Researcher: The target is a putative chromosome partitioning protein from Actinomycetes: MLTIAVANLKGGVTKTTSVGFICAALHEAGMRVLGVDADGENKSLQAWQANADLPWPVVGMAVPNLHKTLPGVAGDLYDVAVIDTPPMEAQKGTVVSALRVATHLVVPMAPTPIRVRPPGRRAPGHQGSERPA

The starting antibody Fv, numbered sequentially along its heavy (H:) and light (L:) chains, is: VH: DVQLQESGPSLVKPSQTLSLTCSVTGDSISRRAWSWIRKFPGNRLEYMGFVFSEIGPGYNPSLKSRISITRDTSKNQYYLDLNSVTTEDTATYYCANRKLEYWGQGTLVTVSA VL: DIVLTQSPATLSVTPGNSVSLSCRASQSIINDLHWYQQKSHESPRLLIKYAKKSLSGIPSRFSGSGSGTDFTLSINSVETEDFGMYFCQQRYSRNRTFGGGTKLEIK

Backbone model:
Amino acid sequence: MLTIAVANLKGGVTKTTSVGFICAALHEAGMRVLGVDADGENKSLQAWQANADLPWPVVGMAVPNLHKTLPGVAGDLYDVAVIDTPPMEAQKGTVVSALRVATHLVVPMAPTPIRVRPPGRRAPGHQGSERPA
Amino acid sequence: DVQLQESGPSLVKPSQTLSLTCSVTGDSISRRAWSWIRKFPGNRLEYMGFVFSEIGPGYNPSLKSRISITRDTSKNQYYLDLNSVTTEDTATYYCANRKLEYWGQGTLVTVSA
Amino acid sequence: DIVLTQSPATLSVTPGNSVSLSCRASQSIINDLHWYQQKSHESPRLLIKYAKKSLSGIPSRFSGSGSGTDFTLSINSVETEDFGMYFCQQRYSRNRTFGGGTKLEIK
């Protein structure tokens, strides 16, 4: 079974949205897809499935032995599993386990916008100097 | 519209390799997974397997030692190779997408000495 | 492999009458059961997907029902163009399988 782990290196692009697009593209291509929500704290992919009734199944698997659990759950039913990994700093064991089972790794990257602003505000979403929001 | 057309020999000798081509028009073959199916005398259908990007191929376990499904995206074609054929491989062979929504017309292949 | 058992093997019907074709799966496939028609010298044609969803352009006299392991294709008021082979097919597993078929023939 092909197994794709989706992981963030930095903020700016939600990995869950990327998981959703990858699953949708594979499903449209004719693949039997399993979404795997490995983020036990946010559970964003499971919430998306519950709210949107996505045409592929999503299972929760926020466990440090994911690399052993996923093959048993998937059996021979699926062509591809796509794993929405948790942040490394929060759940290292689960991320490492997902990387052990993955055949491919996707790291979504957001382009950094070039911003030219008058002095006043700084940090994204919160800045130490001021700007009109 | 997506259209599929099988081509290849209609007669193959036992122990040889059966080789078929599917030509696809109306879609890029890189956008979908593509399959081979066969229908035996007596109307039994058998899914043989599929090819896709790096996710495929995937094969029917009963054929796994003998089958190869490959593709050439530059020609928009995909291929079936079935090794070591016997008379039991006589069938009408169809190409189709993996969802089995678009089918070729089928080609009869007879395996005889 | 998931085995699909179709019954009856042959069904003789007078045009205008209604029929039901059965497909039983060896394990639950939820709703991942699809129905095909194949007339002589033609390729299979998808009629119903996901047990119950008719494709665009399929006559309304065709309908599907069932879930889990037991599925039915119903044809209300059979027309002469409906005679031929009918197959069920599952997409629940990687290795897709077909039923043995039901031949619908004129009585």
């Amino acid at each position: 079974m092909l197994t794709i782990a989706v992981a963030n290196l930095k903020g700016g692009v939600t990995k869950t949205t990327s998981v959703g697009f990858i699953c949708a593209a594979l499903h449209e291509a004719g693949m039997r897809v399993l979404g795997v929500d490995a983020d036990g704290e946010n559970k964003s992919l499971q919430a998306w499935q519950a709210n949107a009734d996505l045409p592929w199944p999503v299972v929760g698997m926020a466990v440090p032995n994911l690399h052993k659990t996923l093959p048993g759950v998937a059996g021979d039913l699926y062509d591809v599993a796509v794993i929405d990994t948790p942040p490394m700093e929060a759940q290292k064991g689960t991320v490492v386990s997902a990387l052990r089972v993955a055949t491919h790794l996707v790291v979504p990257m957001a382009p950094t916008p070039i911003r030219v602003r008058p002095p006043g505000r700084r940090a994204p979403g919160h800045q130490g100097s001021e700007r009109p929001a | 519209d997506v259209q599929l057309q099988e081509s290849g020999p209609s007669l193959v000798k036992p122990s040889q390799t059966l080789s078929l081509t599917c030509s696809v028009t109306g879609d890029s073959i890189s956008r979908r997974a593509w399959s081979w199916i066969r229908k035996f005398p007596g109307n039994r259908l058998e899914y043989m397997g599929f090819v896709f990007s790096e996710i495929g191929p995937g094969y029917n376990p009963s054929l796994k030692s003998r089958i190869s499904i490959t593709r050439d995206t530059s020609k928009n074609q995909y291929y079936l190779d079935l090794n070591s054929v016997t008379t039991e491989d006589t069938a009408t062979y169809y190409c189709a997408n993996r969802k089995l929504e678009y089918w070729g017309q089928g080609t009869l292949v007879t395996v005889s000495a | 492999d998931i085995v699909l058992t179709q019954s009856p093997a042959t069904l003789s019907v007078t045009p205008g009458n209604s029929v039901s074709l059965s497909c039983r799966a060896s394990q639950s496939i939820i709703n991942d059961l699809h129905w095909y028609q194949q007339k002589s010298h033609e390729s299979p044609r998808l009629l119903i997907k996901y047990a119950k969803k008719s494709l665009s352009g399929i006559p309304s006299r065709f309908s599907g029902s069932g879930s889990g392991t037991d599925f039915t294709l119903s044809i209300n008021s059979v027309e002469t163009e409906d005679f031929g082979m009918y197959f069920c097919q599952q997409r629940y597993s990687r290795n897709r399988t077909f039923g043995g078929g039901t031949k619908l023939e004129i009585k």

All structures and binding outcomes here are computed predictions, not experimental measurements.

What does H:Arg32Ser/L:Asp32Glu/L:Ser93Arg do?

Modeller: Predicted affinity is lower. In the parent sequence, H:Arg32 grazes target Glu28 and Ala29, L:Asp32 grazes target Arg32, and L:Ser93 grazes target Leu77. The mutant cannot be placed reliably on the target, and such marginal contacts do not explain why.

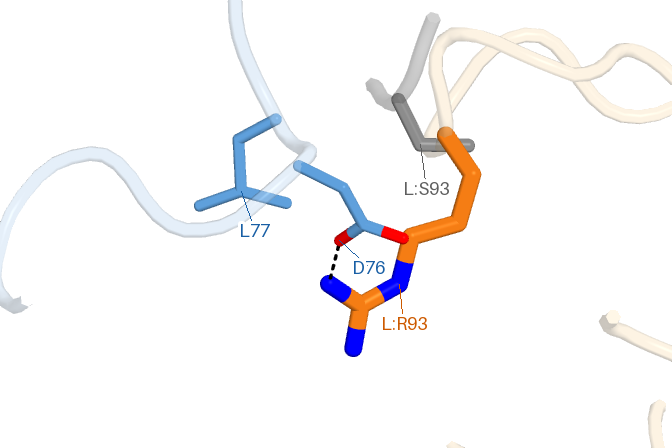
L:Ser93Arg near target Asp76 and Leu77, with the old side chain gray, the new one orange and target residues blue. Only one of the repeated predictions is pictured each time, with dashes for its possible hydrogen bonds; the text follows the consensus of the predictions, so the two can differ.

Researcher: What about H:Lys99Thr alone, in CDR-H3?

Modeller: It is a poorer predicted binder, with an uncertain binding position. H:Lys99 lies against target Glu28 and Gly30, where a helix gives way to a loop. Threonine is short, branched and uncharged, so it probably lacks the reach or the charge that suits this spot.

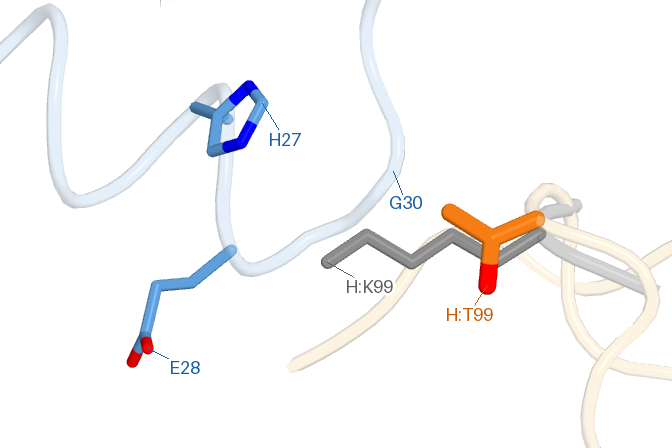
H:Lys99Thr with target His27, Glu28 and Gly30.

Researcher: How does H:Arg32Glu/H:Glu54Gly/L:Asp32Asn/L:Tyr50Trp fare?

Modeller: It comes out far behind in the prediction, and no dependable complex emerges. Glycine cannot keep the side-chain hydrogen bond from H:Glu54 to target His104. The other positions make only glancing contact, but H:Glu32 would bring negative charge near target Glu28, L:Asn32 removes it near target Arg32, and L:Trp50 adds bulk near target His27. Any of these could contribute.

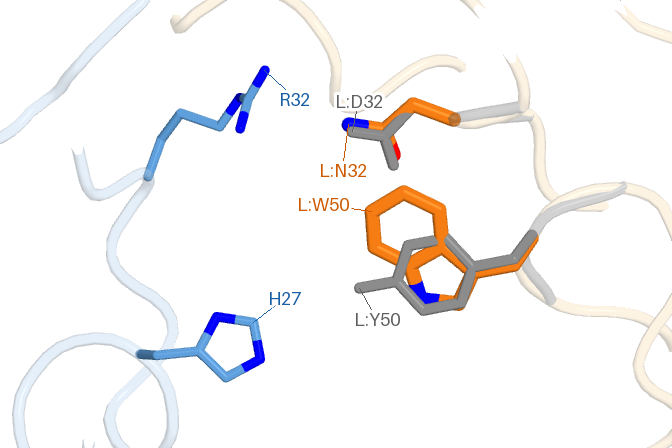
L:Tyr50Trp and L:Asp32Asn with target His27 and Arg32, the mutant overlaid on the parent's pose.

Researcher: And H:Arg31Ser/L:Tyr50Glu/L:Arg96Asn?

Modeller: Predicted affinity is essentially unchanged. H:Ser31 skims the target much as arginine does, while the two light-chain positions lose their faint contacts. Elsewhere, L:Asp32 gains a salt bridge to target Arg32 and H:Phe52 reaches target Leu26, but the hydrogen bonds from H:Glu54 to target His104 and from H:Arg98 to the target Gly30 backbone disappear. Gains and losses may cancel. The parent sequence stays.

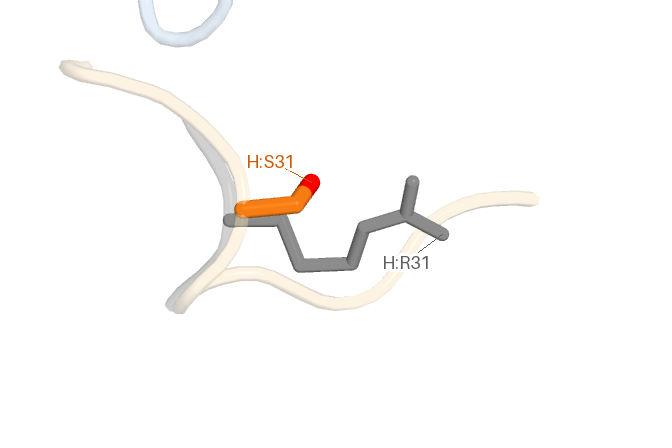
H:Arg31Ser, with no target residue close enough to be drawn.

Researcher: What happens with H:Ile55Arg/L:Tyr50Leu/L:Arg94Ile?

Modeller: This is expected to reduce affinity sharply, and the binding mode is unresolved. H:Ile55 nestles against target Leu2, Leu26 and Met31, a greasy patch unlikely to welcome a charge. L:Arg94, in CDR-L3, rests against target Tyr78 and forms a salt bridge with target Asp79, which isoleucine cannot do. Both look costlier than changing the peripheral L:Tyr50, though their effects cannot be separated.

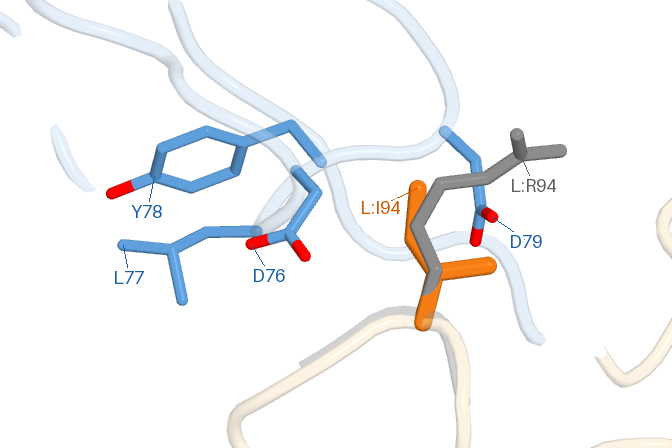
L:Arg94Ile with target Asp76, Leu77, Tyr78 and Asp79, the mutant overlaid on the parent's pose.

Researcher: What does H:Arg98Gln do by itself?

Modeller: It comes out behind in the prediction, without a trustworthy placement. H:Arg98, in CDR-H3, hydrogen-bonds to the backbone of target Gly30 and forms a salt bridge with target Asp79. Glutamine can donate hydrogen bonds but is shorter and neutral, so losing that charge pair is the likely cost.

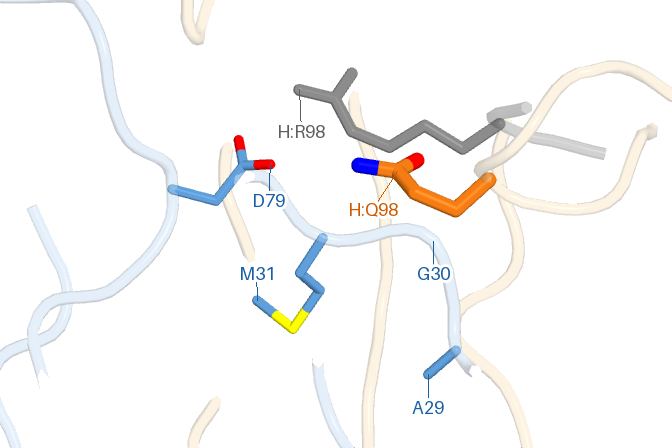
H:Arg98Gln with target Ala29, Gly30, Met31 and Asp79.

Researcher: How about H:Lys99Arg/L:Asp32Glu/L:Arg91Gln/L:Ser93Thr?

Modeller: It is a better predicted binder and becomes the parent sequence. H:Arg99 keeps lysine's contact with target Gly30 and trades the one with Glu28 for hydrogen bonds to the side chain and backbone of target His27, a good use of its broad guanidinium group. L:Glu32, longer than aspartate, turns a faint contact with target Arg32 into a salt bridge. L:Gln91 still only brushes that arginine but may relieve charge repulsion, and L:Thr93 stays marginal.

Elsewhere, L:Arg94 gains hydrogen bonds to the backbone of target Asp76 and Tyr78, and H:Phe52 reaches target Leu26. The hydrogen bonds from H:Glu54 and from H:Arg98 to the Gly30 backbone are lost, as is the H:Ile55 contact with target Met31. The credit belongs to the combination.

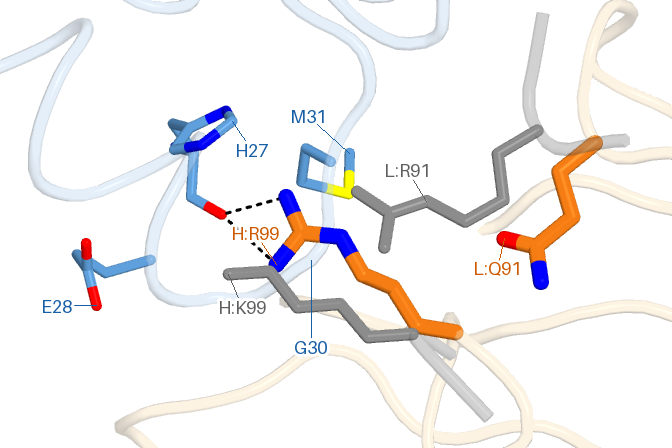
H:Lys99Arg and L:Arg91Gln with target His27, Glu28, Gly30 and Met31.

Researcher: What comes of H:Arg32Met/L:Glu32Tyr/L:Tyr92Met/L:Arg94Tyr?

Modeller: Predicted affinity is much lower, and the complex is too uncertain to read. Tyrosines cannot replace the salt bridges from L:Glu32 to target Arg32 and from L:Arg94 to target Asp79. The L:Tyr92 ring against target Leu77 also goes, while H:Arg32 has little contact to lose. Removing so much charge pairing is a plausible cause.

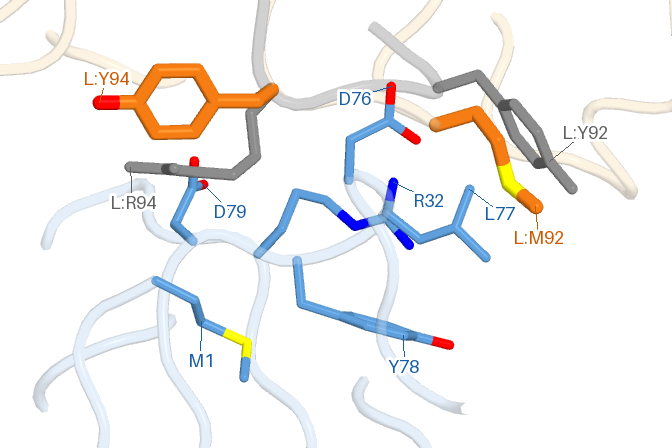
L:Arg94Tyr and L:Tyr92Met with target Arg32, Asp76, Leu77, Tyr78 and Asp79.

Researcher: And the single mutation H:Phe50Gly?

Modeller: It is a far poorer predicted binder, with no clear docking position. H:Phe50, in CDR-H2, presses against target Met31 and Asp79. Aromatic rings pair well with methionine, and glycine probably leaves a cavity between these two target loops. It may also loosen the antibody's own structure.

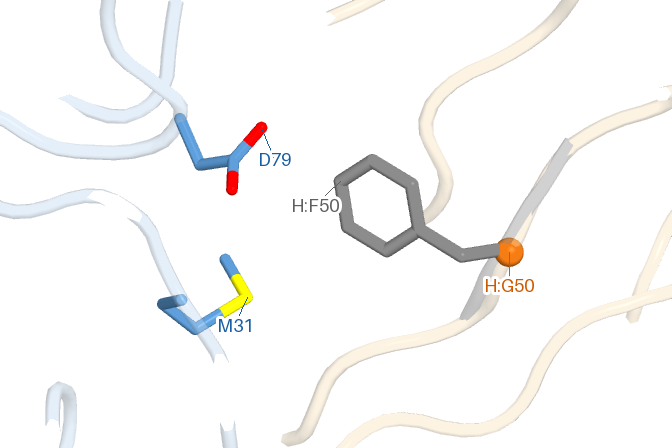
H:Phe50Gly with target Met31 and Asp79, the mutant overlaid on the parent's pose.

Researcher: Where does H:Ala33Trp/H:Phe52Met/H:Arg99Leu/L:Ser93Thr's position taken on to valine, L:Thr93Val, leave things?

Modeller: Far behind in the prediction, and without a credible complex. H:Ala33 makes a backbone-to-backbone hydrogen bond with target Ala29, a close approach that tryptophan may obstruct. H:Phe52 covers target Leu26, Ala29 and Met31, which flexible methionine may do less well. Leucine cannot reproduce the hydrogen bonds from H:Arg99 to target His27. L:Thr93 is only at the fringe, but no single mutation can be blamed.

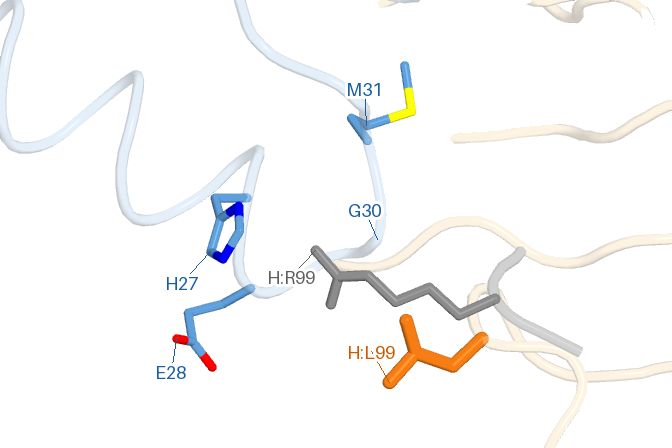
H:Arg99Leu with target His27, Glu28, Gly30 and Met31, the mutant overlaid on the parent's pose.

Researcher: What is the prediction for H:Arg32Lys/H:Gly56Ala/L:Lys52Ser?

Modeller: These mutations are expected to enhance affinity, and all carry forward into the parent sequence. H:Lys32, in CDR-H1, settles against target Ala29, which arginine only grazes. The added methyl of H:Ala56 meets target Leu2, where glycine makes no lasting contact. L:Ser52, like the lysine it replaces, stays clear of the target. Snugger nonpolar contact may explain the gain, although no mutation is isolated.

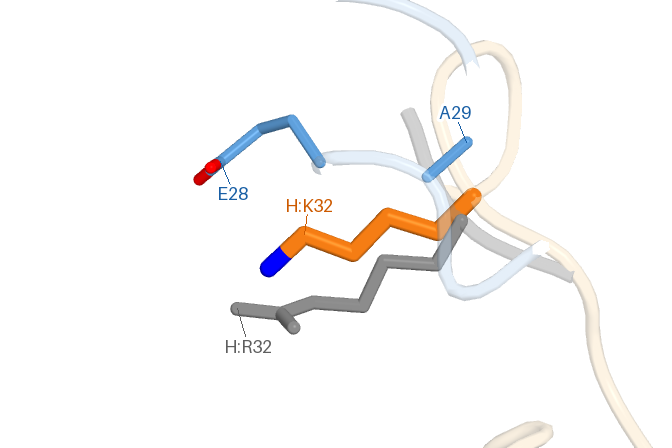
H:Arg32Lys with target Glu28 and Ala29, the parent overlaid on the mutant's pose.

Researcher: What about L:Tyr50Val/L:Tyr92Thr/L:Arg94Leu?

Modeller: Predicted affinity falls steeply. L:Leu94 keeps the backbone-to-backbone hydrogen bond with target Asp76 but loses arginine's salt bridge to Asp79 and its hydrogen bond and packing with Tyr78. L:Thr92 only skims the target, whereas tyrosine leans on target Leu77 and bonds through its backbone to target Arg32. Neighbouring L:Gln91 loses its own backbone bond to that arginine. Position L:50 is out of contact either way, so the weakened CDR-L3 grip is the likelier cause.

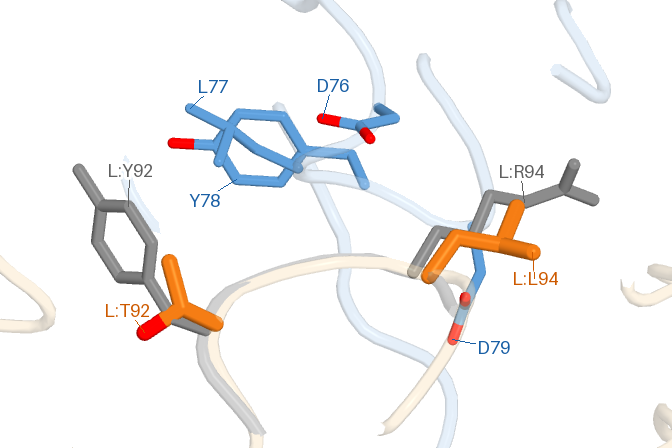
L:Arg94Leu and L:Tyr92Thr with target Asp76, Leu77, Tyr78 and Asp79, the parent overlaid on the mutant's pose.

Researcher: How does H:Lys32Ser/H:Phe52Leu/H:Arg98Pro/L:Lys53Thr compare?

Modeller: It is a much poorer predicted binder, and its placement is unreliable. Proline removes the H:Arg98 salt bridge to target Asp79 and may distort CDR-H3. H:Ser32 and H:Leu52 offer less surface to the patch around target Ala29, while L:Lys53 has no contact to lose. The result fits the earlier loss with H:Arg98Gln, but the causes are mixed.

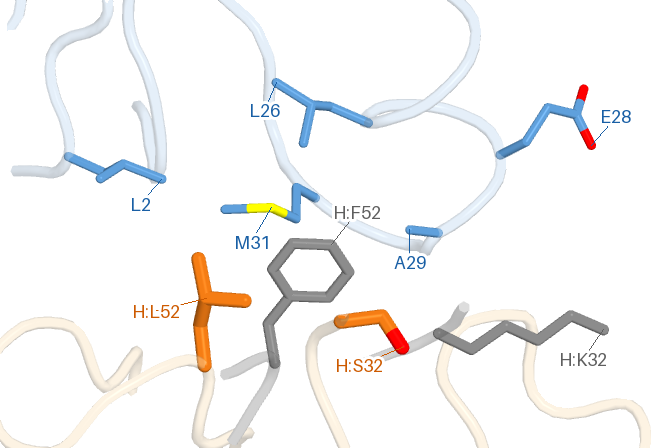
H:Phe52Leu and H:Lys32Ser with target Leu2, Leu26, Glu28, Ala29 and Met31.

Researcher: And H:Arg31Ile/H:Lys32Tyr/L:Asn31Trp/L:Tyr50Phe?

Modeller: Predicted affinity is lower. H:Ile31 still brushes target Ala29, H:Tyr32 rests against it as lysine does, and neither light-chain position engages the target before or after. The antibody shifts on the target, but these contacts do not account for the loss.

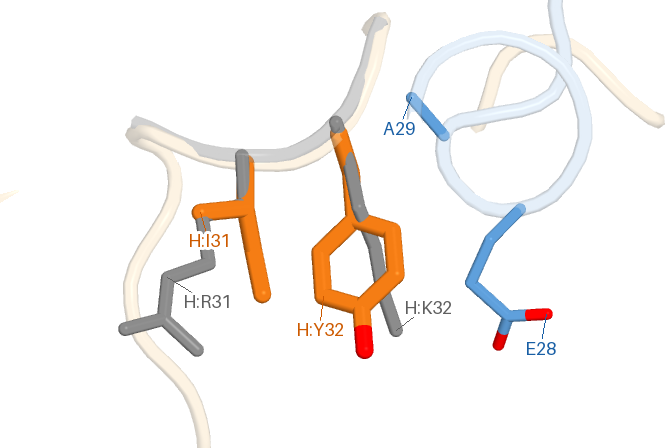
H:Lys32Tyr and H:Arg31Ile with target Glu28 and Ala29, the parent overlaid on the mutant's pose.

Researcher: What does L:Arg96Tyr do alone?

Modeller: It comes out ahead in the prediction and joins the parent sequence. Neither side chain makes persistent contact with the target. Nearby L:Arg94 gains packing against target Asp76, while H:Ala56 loses touch with target Leu2. The benefit is presumably indirect, perhaps through support for CDR-L3, and the contacts leave the reason open.

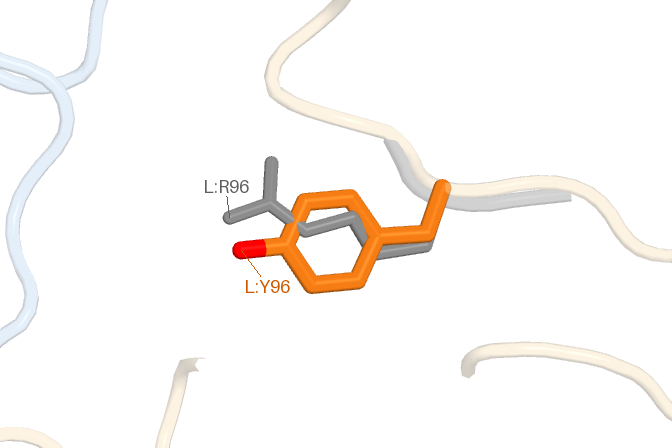
L:Arg96Tyr, with no target residue close enough to be drawn.

Researcher: What happens with H:Arg31Thr/H:Phe52Leu/H:Arg99Leu?

Modeller: This is expected to reduce affinity greatly, so the parent sequence stays. H:Leu52 keeps contact with target Met31 but misses Leu26 and Ala29, which the ring covers. H:Leu99 loses the hydrogen bonds to target His27 and only grazes Gly30. H:Thr31 is as marginal as arginine, so the leucines are the likelier causes.

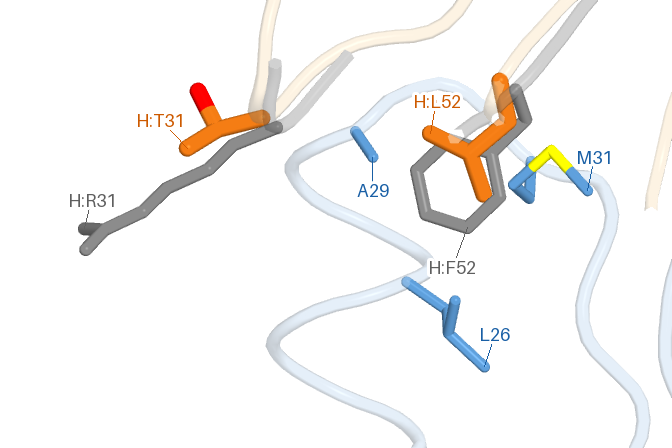
H:Phe52Leu and H:Arg31Thr with target Leu26, Ala29 and Met31.

Researcher: Which design is best overall?

Modeller: The one carrying H:Arg32Lys/H:Gly56Ala/H:Lys99Arg/L:Asp32Glu/L:Lys52Ser/L:Arg91Gln/L:Ser93Thr/L:Arg96Tyr. It is a far better predicted binder than the start, and its interface is modelled with confidence.

Its sequence is: VH: DVQLQESGPSLVKPSQTLSLTCSVTGDSISRKAWSWIRKFPGNRLEYMGFVFSEIAPGYNPSLKSRISITRDTSKNQYYLDLNSVTTEDTATYYCANRRLEYWGQGTLVTVSA VL: DIVLTQSPATLSVTPGNSVSLSCRASQSIINELHWYQQKSHESPRLLIKYASKSLSGIPSRFSGSGSGTDFTLSINSVETEDFGMYFCQQQYTRNYTFGGGTKLEIK

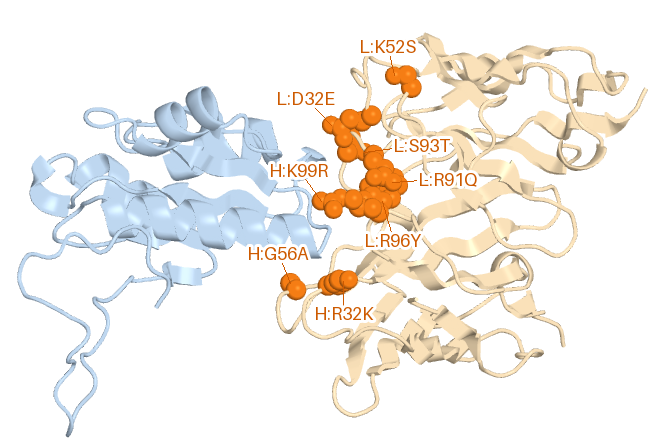
The whole final complex, with the target pale blue, the binder pale orange and side chains that differ from the start as orange spheres.

Researcher: What does this target want from a binder?

Modeller: The predictions favor gripping two adjoining stretches of the target, Leu26 to Arg32 and Asp76 to Asp79. They favor arginines at H:98 and L:94 to pair with target Asp79, arginine at H:99 to hydrogen-bond with target His27, and glutamate at L:32 opposite target Arg32. Aromatic rings suit the nonpolar surfaces: H:Phe50 on target Met31, H:Phe52 across target Leu26, Ala29 and Met31, and L:Tyr92 on target Leu77.

H:Lys32 and the backbone of H:Ala33 hold target Ala29, and the backbones of L:Gln91 and L:Tyr92 bond to target Arg32. Tyrosine is preferred to arginine at L:96, despite making no direct contact.

The predictions argue against neutralizing the paired charges, shortening H:99 or replacing the contacting rings with smaller side chains. Single mutations support this at H:50, H:98 and H:99, while the other warnings rest on combined changes.